Client: The target is heme oxygenase from an unclassified Devosia, possibly a single domain of it: MTDLNLRSALRARTTQSHEELDRAVGHFADLATYGKFTRDTYLFRRAVEASFVTAPAGWEIDPIAALTAQDLADLELDVPSSTDVAPAITTPAQRLGVAYVLEGSSLGARMLVREALKLGLREDFGARHLARQAGDHERWRRFMAELDATSASHDEVIAAAEATFRFALSIYAKAAHERA

The starting nanobody is: QVQLQESGGGLVQAGGSLRLSCAASGRIDRFIIVGWFRQAPGKEREFVATIWRRGDSTYYTDSVKGRFTISRDNAKNTVYLQMNSLKPDDTAVYYCAAVTSRGIRLTDPEDYQYWGQGTQVTVSS

A model of the two together, with the target as the first chain:
Amino acid sequence: MTDLNLRSALRARTTQSHEELDRAVGHFADLATYGKFTRDTYLFRRAVEASFVTAPAGWEIDPIAALTAQDLADLELDVPSSTDVAPAITTPAQRLGVAYVLEGSSLGARMLVREALKLGLREDFGARHLARQAGDHERWRRFMAELDATSASHDEVIAAAEATFRFALSIYAKAAHERA
Amino acid sequence: QVQLQESGGGLVQAGGSLRLSCAASGRIDRFIIVGWFRQAPGKEREFVATIWRRGDSTYYTDSVKGRFTISRDNAKNTVYLQMNSLKPDDTAVYYCAAVTSRGIRLTDPEDYQYWGQGTQVTVSS
Repeated sequence: MTDLNLRSALRARTTQSHEELDRAVGHFADLATYGKFTRDTYLFRRAVEASFVTAPAGWEIDPIAALTAQDLADLELDVPSSTDVAPAITTPAQRLGVAYVLEGSSLGARMLVREALKLGLREDFGARHLARQAGDHERWRRFMAELDATSASHDEVIAAAEATFRFALSIYAKAAHERA
Repeated sequence: QVQLQESGGGLVQAGGSLRLSCAASGRIDRFIIVGWFRQAPGKEREFVATIWRRGDSTYYTDSVKGRFTISRDNAKNTVYLQMNSLKPDDTAVYYCAAVTSRGIRLTDPEDYQYWGQGTQVTVSS
């Protein structure tokens, strides 16, 4: 099948992974479940954001790992150290594929920030990382324009997005006690 | 059985100060979060401030930020609420509350396990 629209192909090929990730994240009943989510988000984001440091030029992501560490400190949770290594970004296509996962997860943050506020947290206490992701309503539209304009290999972009979802699942799907 | 006991309430003029104490009968450092709530007549109990076990994290409702300071003295098994620049709107019964786990919503009084009996604070014009 030929697909001339990268956005449609990405959505079709990553919907199941996105649903699996949403189930692994769940919703925030209390500070314990939010704490696990926040620790996992730190692990995911520090690893992926490190890959962008040496990546070829392209779409600029909005890093949140430092904010997530501040939120962990607010909750008096240890900032984890880990040897997790995200998929490398060595081509412009890989950069777009990885960015697709990050920008898509930032859309989810709009609902998640409301859930964190229901726990009694705030955009300046415990929920900085979600508030930052929720704050630019036009960012997704600009990213979609970047996807529409790219000449990058569609298969390579999709493969990088799928690898990034697998990496995210390897972090978020672990039970809380395994990450002690 | 752990008890929490508030003290330090009273009548004070607007602009004045009071310090509330919350003494624990056991070790205060068994609680990961200790907080203050208050209840004005006819209103629901509302969140005021929390202090966390390591003492680095404190959190305040917006209406008291900059005026109230929560602190902990583990040697005395006591948490304090220093209330400065008091306003008539601060008039309430103040309750100390605590939990031993993060299985709570931070500002929801229904989730807190341990409670004191409350101390009255009245701020007059």

Consultant: Every structure and binding outcome here is a prediction from a modelled interface, not a measurement.

Client: Numbering each chain sequentially, what does p.Tyr59Phe do in the nanobody's CDR2?

Consultant: The calculation strongly disfavors it. Tyr59 hydrogen-bonds to the backbone of target Gly120 and rests against Arg122 and Phe125. Phenylalanine keeps the ring without the hydroxyl, and no reliable complex emerges, suggesting that the hydrogen bond matters. The starting design remains the parent.

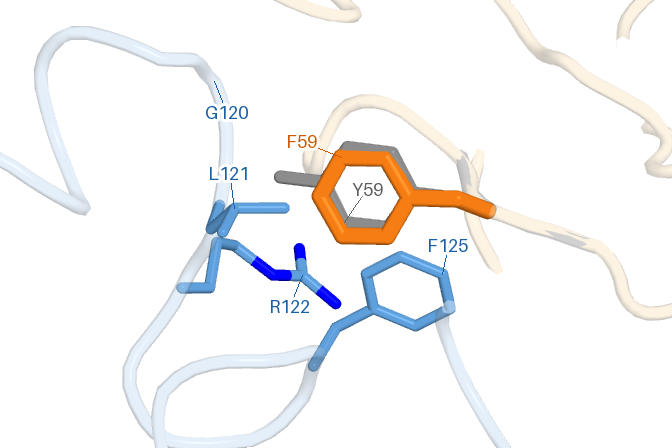
p.Tyr59Phe laid onto the parent's pose near Gly120, Arg122 and Phe125, with the old side chain gray, the new one orange and target residues blue. Dashes in these pictures mark polar contacts in a single prediction; the text follows the consensus of the predictions, so the two can differ.

Client: What about p.Leu106Ser in CDR3?

Consultant: The modelled interface deteriorates sharply. Leu106 lies against target Leu31 and forms a main-chain hydrogen bond with Leu119. With serine, the nanobody cannot be placed confidently, probably because a small polar side chain leaves that hydrophobic contact unfilled.

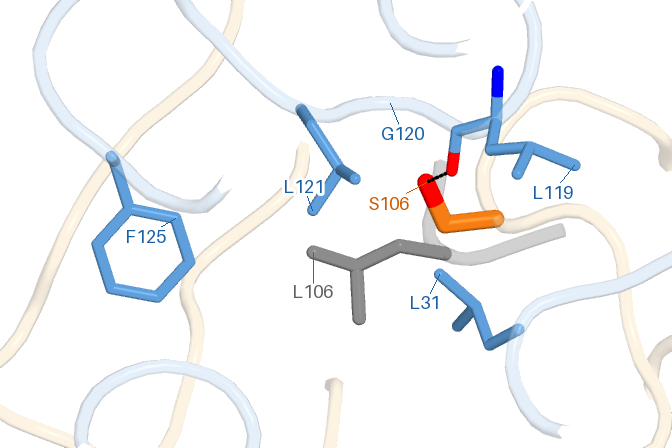
p.Leu106Ser beside target Leu31, Leu119 and Phe125.

Client: And p.Ile104Val, in the same loop?

Consultant: It is predicted to weaken binding greatly. Ile104 meets target Leu31 through both its side chain and a backbone hydrogen bond. Valine is only one carbon smaller, yet gives no dependable pose. The fit may be exacting, though the contacts do not explain so large an effect.

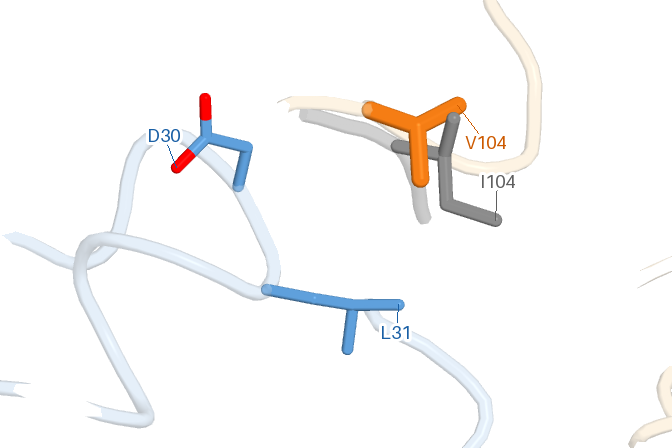
p.Ile104Val beside target Asp30 and Leu31.

Client: How does p.Trp52Phe fare in CDR2?

Consultant: The modelled interface improves, and this becomes the parent. Trp52 touches target Leu31, Leu75 and Glu76, whereas phenylalanine reaches just Leu75 and Glu76. Binder Ser57 settles against Asp74 but loses its hydrogen bond to the Ala73 backbone, and binder Ile104 slips off Leu31. The smaller ring may sit more comfortably, although the contacts show no obvious net gain.

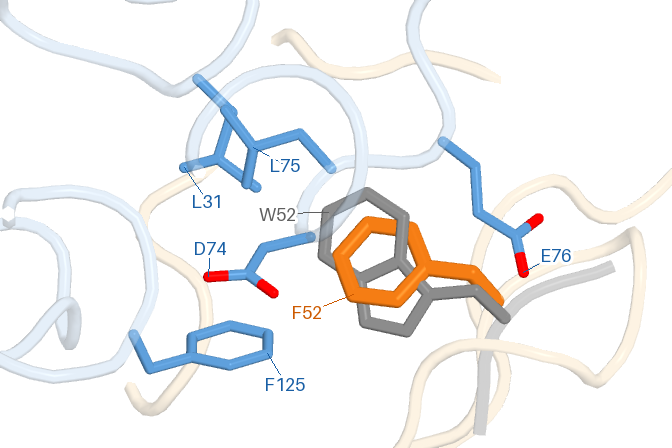
p.Trp52Phe among target Leu31, Leu75 and Glu76.

Client: What comes of p.Gly55Arg + p.Gly103Glu?

Consultant: The calculation favors the pair, and both are carried forward. In CDR2, Arg55 keeps glycine's backbone hydrogen bond to target Glu76, leans on that residue and forms a salt bridge with Asp78, a natural match for this acidic loop. In CDR3, Glu103 contacts target Asp30, which glycine only grazes.

Elsewhere, binder Tyr59 gains contact with Gly120, Tyr60 a backbone hydrogen bond to Arg122, and Ile104 returns to Leu31. Binder Arg54 and Ser57 lose their packing against Glu76 and Asp74, respectively. Neither replacement can be credited alone.

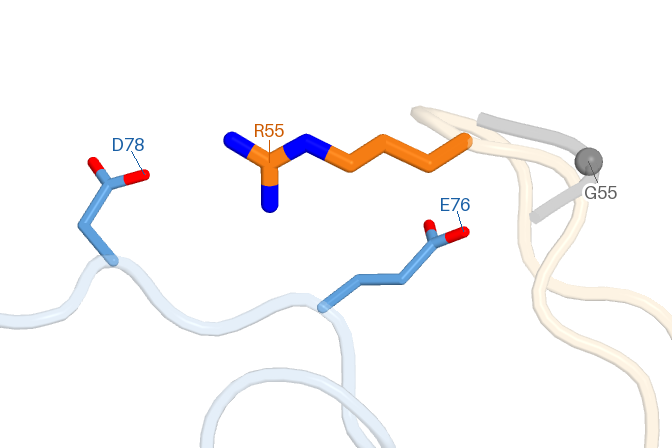
p.Gly55Arg beside target Glu76 and Asp78.

Client: What happens with p.Arg102Leu in CDR3?

Consultant: Predicted binding is essentially unchanged, so the parent stays. Leucine preserves the main-chain hydrogen bonds and packing with target Leu31 and Ala32. It gives up arginine's contact with Leu77 and hydrogen bonds to the Leu75 and Glu76 backbone. Meanwhile, binder Arg54 regains Glu76 packing, and Ser57 trades a hydrogen bond to Asp74 for one to Glu76. Arginine's extra reach seems dispensable, or else compensated.

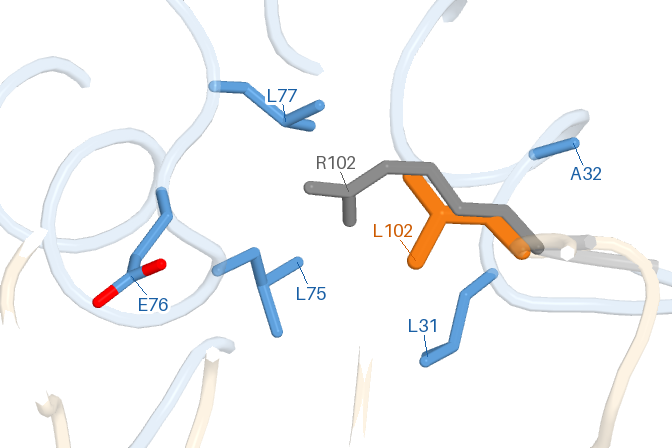
p.Arg102Leu near target Leu31, Ala32, Leu75, Glu76 and Leu77.

Client: And p.Arg53Leu in CDR2?

Consultant: The calculation rates it about level with the parent, which is retained. Arg53 makes a backbone hydrogen bond to target Glu76, while leucine hardly reaches it. Binder Arg54 also loses its bond to the Glu76 backbone, but Phe52 picks up Leu31 and Phe125. These shifts may cancel, and the charge at 53 appears unnecessary.

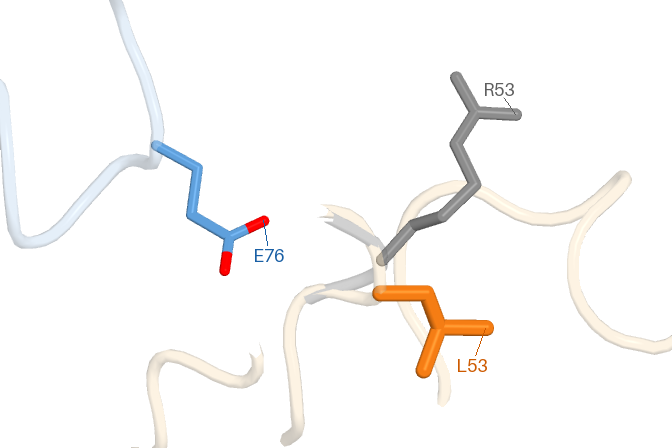
p.Arg53Leu beside target Glu76.

Client: What does the next round, p.Ser57Thr in CDR2, show?

Consultant: It is predicted to strengthen binding and becomes the parent. Threonine keeps serine's packing and backbone hydrogen bond with target Glu76. Its hydroxyl now bonds to Glu76 instead of the Asp74 backbone, and it nestles against Asp74 and Phe125. Binder Arg54 regains Glu76 packing, while Arg53 loses its bond there. The added methyl plausibly fills space without sacrificing the hydroxyl.

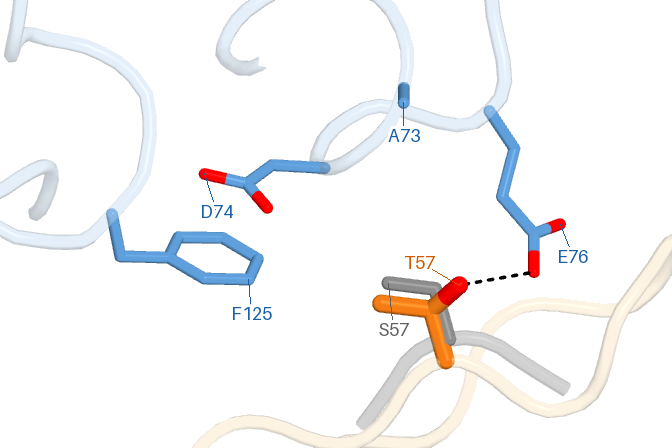
p.Ser57Thr among target Asp74, Glu76 and Phe125.

Client: What about p.Phe52Arg?

Consultant: This is heavily disfavored by the calculation. Phe52 rests on target Leu75 and Glu76, and arginine yields no credible pose. Despite the acidic residues nearby, this spot seems to suit a nonpolar ring better than a flexible, charged chain.

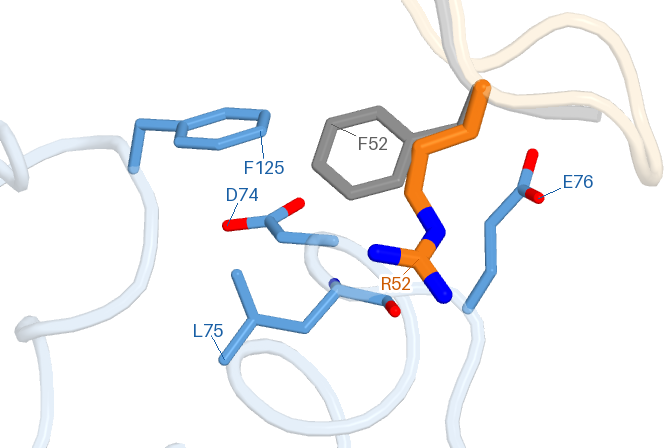
p.Phe52Arg laid onto the parent's pose near target Asp74, Leu75 and Glu76.

Client: Over in CDR3, what does p.Arg105Phe do?

Consultant: Predicted binding weakens drastically. Arg105 lies against target Leu119, presumably using its hydrocarbon stem. A ring might seem a good partner for leucine, but the model finds no convincing arrangement, perhaps because phenylalanine is too broad and rigid.

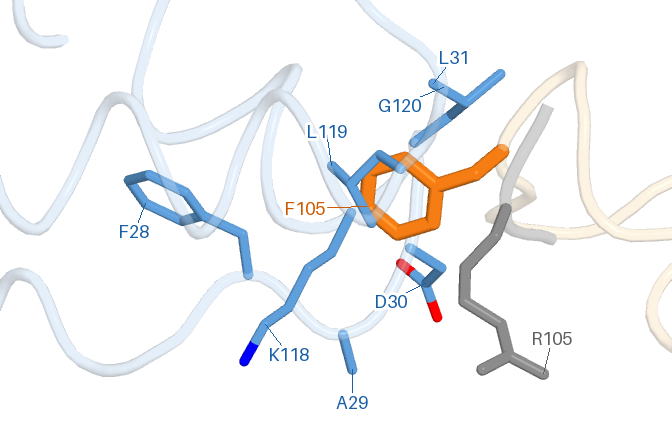
p.Arg105Phe laid onto the parent's pose near target Ala29, Leu31, Lys118 and Leu119.

Client: And p.Arg105Asp?

Consultant: The modelled interface deteriorates severely here too. No trustworthy pose remains to replace the parent's contact with target Leu119. Aspartate both shortens the side chain and reverses its charge, and either could be responsible.

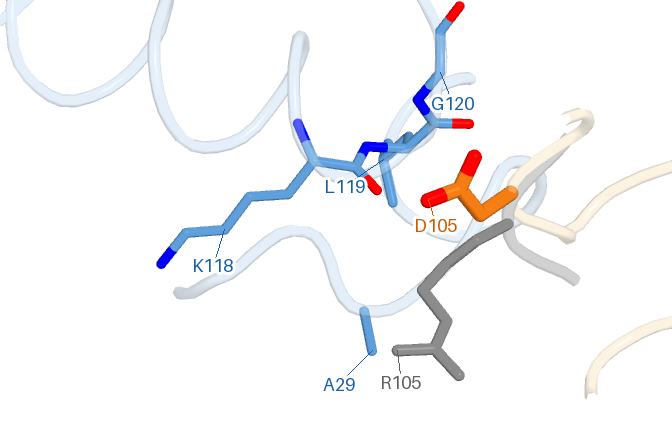
p.Arg105Asp laid onto the parent's pose near target Lys118 and Leu119.

Client: How does p.Arg53Gln + p.Leu106Gly turn out?

Consultant: The pair is strongly disfavored by the calculation, with no reliable placement. In this parent, Arg53 only skims target Glu76, whereas Leu106 engages Leu31 and Leu119. Glycine removes that side chain and may loosen the backbone. The earlier rounds make position 106 the likelier cause, but this one cannot separate them.

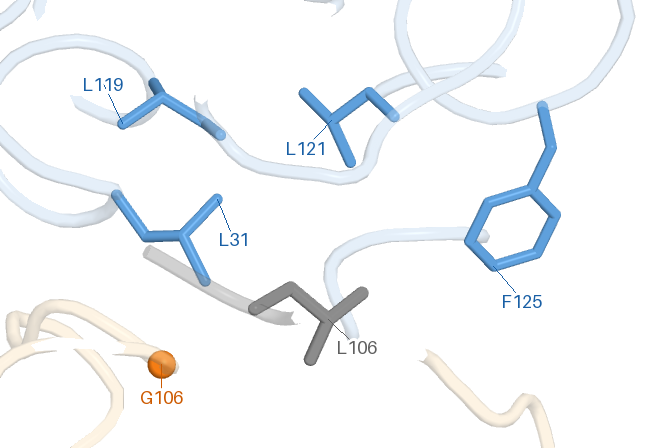
p.Leu106Gly near target Leu31, Leu119 and Phe125.

Client: What about p.Leu106Met?

Consultant: It is predicted to weaken binding, though less than serine does. Methionine keeps the main-chain bond to target Leu119 but leaves Leu31 for Gly120 and Phe125. Binder Ile104 also loses Leu31, Tyr59 its packing on Gly120, and Tyr60 its bond to Arg122. Hydrophobic bulk seems to preserve the pose, while leucine's branched shape fits Leu31 better.

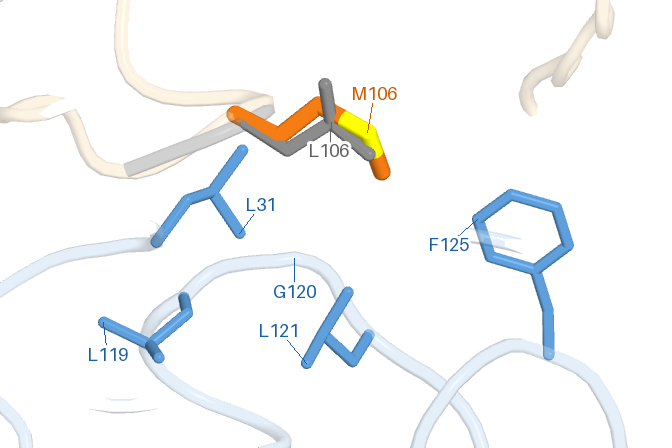
p.Leu106Met among target Leu31, Leu119, Gly120 and Phe125.

Client: And p.Phe52Tyr + p.Arg105Lys?

Consultant: The modelled interface deteriorates. Tyr52 still contacts target Leu75 and Glu76, and Lys105 still meets Leu119. Binder Arg55 gains a salt bridge to Asp78, absent in the current parent, while Arg54 loses its Glu76 packing. These contacts neither explain the decline nor show which replacement causes it.

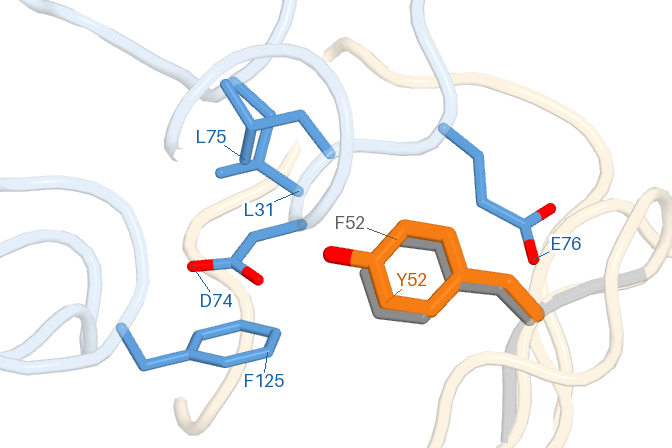
p.Phe52Tyr near target Leu31, Leu75 and Glu76.

Client: What follows from p.Phe52Ala + p.Thr58Gln, both in CDR2?

Consultant: Binding is predicted to weaken considerably. Ala52 keeps target Glu76 but loses Leu75, and Gln58, like threonine, merely brushes Phe125. Binder Asp56 and Thr57 lose their backbone hydrogen bonds to Glu76, and Thr57 pulls away from Asp74. The ring at 52 may brace this loop, although a contribution from Gln58 cannot be excluded.

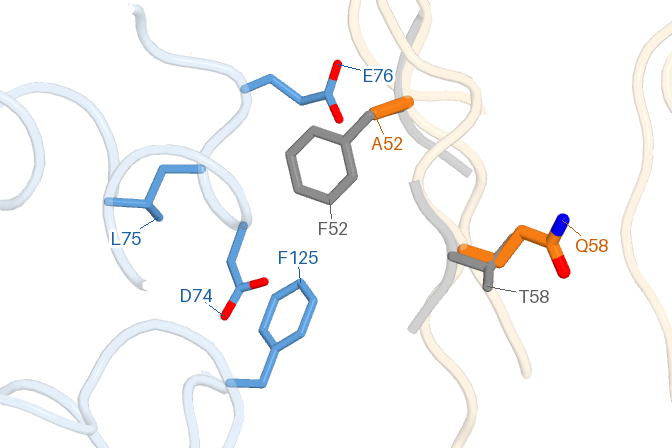
p.Phe52Ala + p.Thr58Gln near target Leu75, Glu76 and Phe125.

Client: What does p.Thr107Leu do in CDR3?

Consultant: The calculation disfavors it by a wide margin. Thr107 sits against target Gly120, and leucine leaves the pose unresolved. Packing against glycine means approaching the main chain closely, so a larger side chain may not fit.

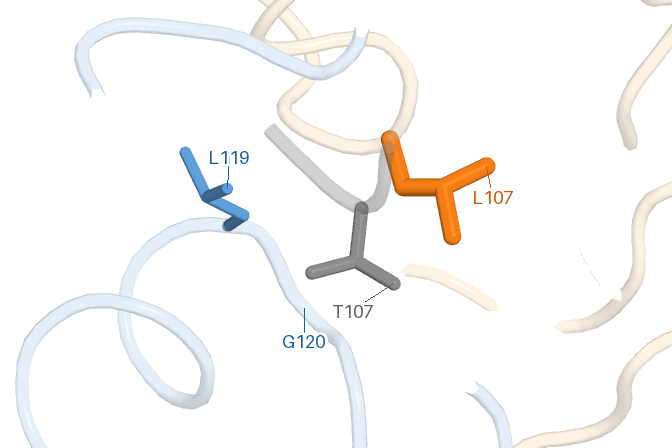
p.Thr107Leu laid onto the parent's pose near target Leu119 and Gly120.

Client: And p.Thr57Asp?

Consultant: The modelled interface deteriorates greatly, with no dependable complex. Thr57 touches target Asp74, Glu76 and Phe125 and hydrogen-bonds to Glu76. Aspartate would put a negative charge beside acidic residues and remove the hydroxyl donor, so repulsion is a likely explanation.

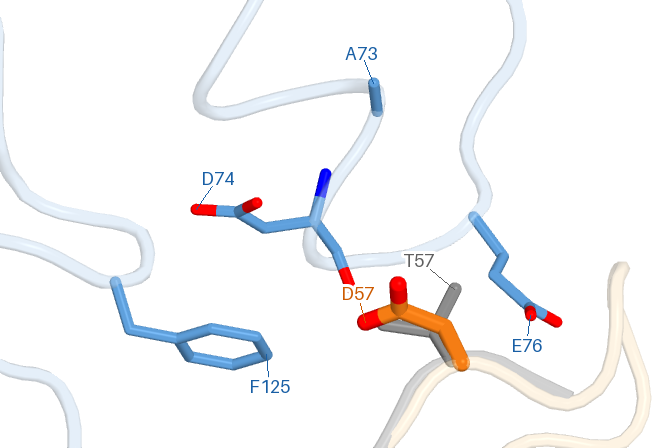
p.Thr57Asp laid onto the parent's pose near target Asp74, Glu76 and Phe125.

Client: How does p.Arg105Ile compare with the parent?

Consultant: The calculation disfavors it, though less severely than phenylalanine or aspartate. Isoleucine maintains the contact with target Leu119, and binder Arg53 regains its backbone bond to Glu76, so the contacts do not account for the loss. An aliphatic surface may suffice to hold the pose, with arginine's length or charged tip adding something more.

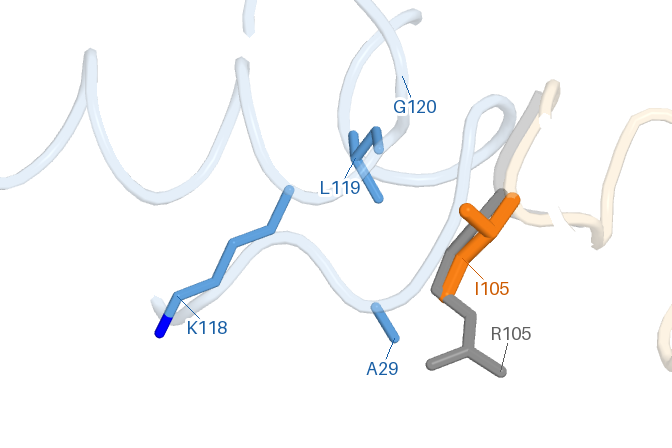
p.Arg105Ile near target Ala29, Lys118 and Leu119.

Client: Which design is best overall?

Consultant: The one carrying p.Trp52Phe + p.Gly55Arg + p.Ser57Thr + p.Gly103Glu. It has a confidently modelled interface and is predicted to bind far better than the start.

Its sequence is: QVQLQESGGGLVQAGGSLRLSCAASGRIDRFIIVGWFRQAPGKEREFVATIFRRRDTTYYTDSVKGRFTISRDNAKNTVYLQMNSLKPDDTAVYYCAAVTSREIRLTDPEDYQYWGQGTQVTVSS

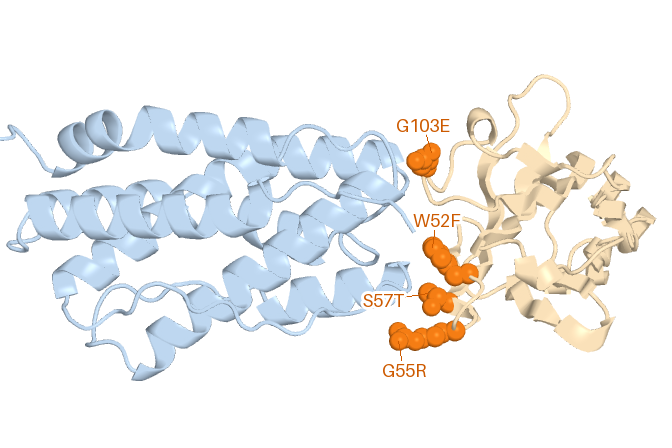
The final complex, with the target pale blue, the binder pale orange and side chains that differ from the start as orange spheres.

Client: So what does this target want from a binder?

Consultant: The predictions favor a CDR2 that surrounds target Glu76 with backbone hydrogen bonds from positions 54 to 57, with binder Arg54 pairing with Asp78. They prefer phenylalanine at 52 against Leu75, threonine's hydroxyl and methyl at 57, and tyrosine's hydroxyl at 59 for the Gly120 backbone. Arg55 and Glu103 are favored as a pair. In the framework, Asp62 and Lys65 form salt bridges with target Arg122 and Asp124, although Lys65 also sits near the like-charged Arg122.

In CDR3, they favor main-chain bonds to target Leu31, Ala32 and Leu119, branched hydrophobic Ile104 and Leu106 against Leu31, arginine at 105 along Leu119, and compact threonine at 107. Positions 53 and 102 each tolerate leucine.

The predictions argue against arginine at 52, negative charge at 57, removing the hydroxyl at 59, shrinking 104 or 106, and leucine at 107. At 105, phenylalanine and aspartate are especially disfavored.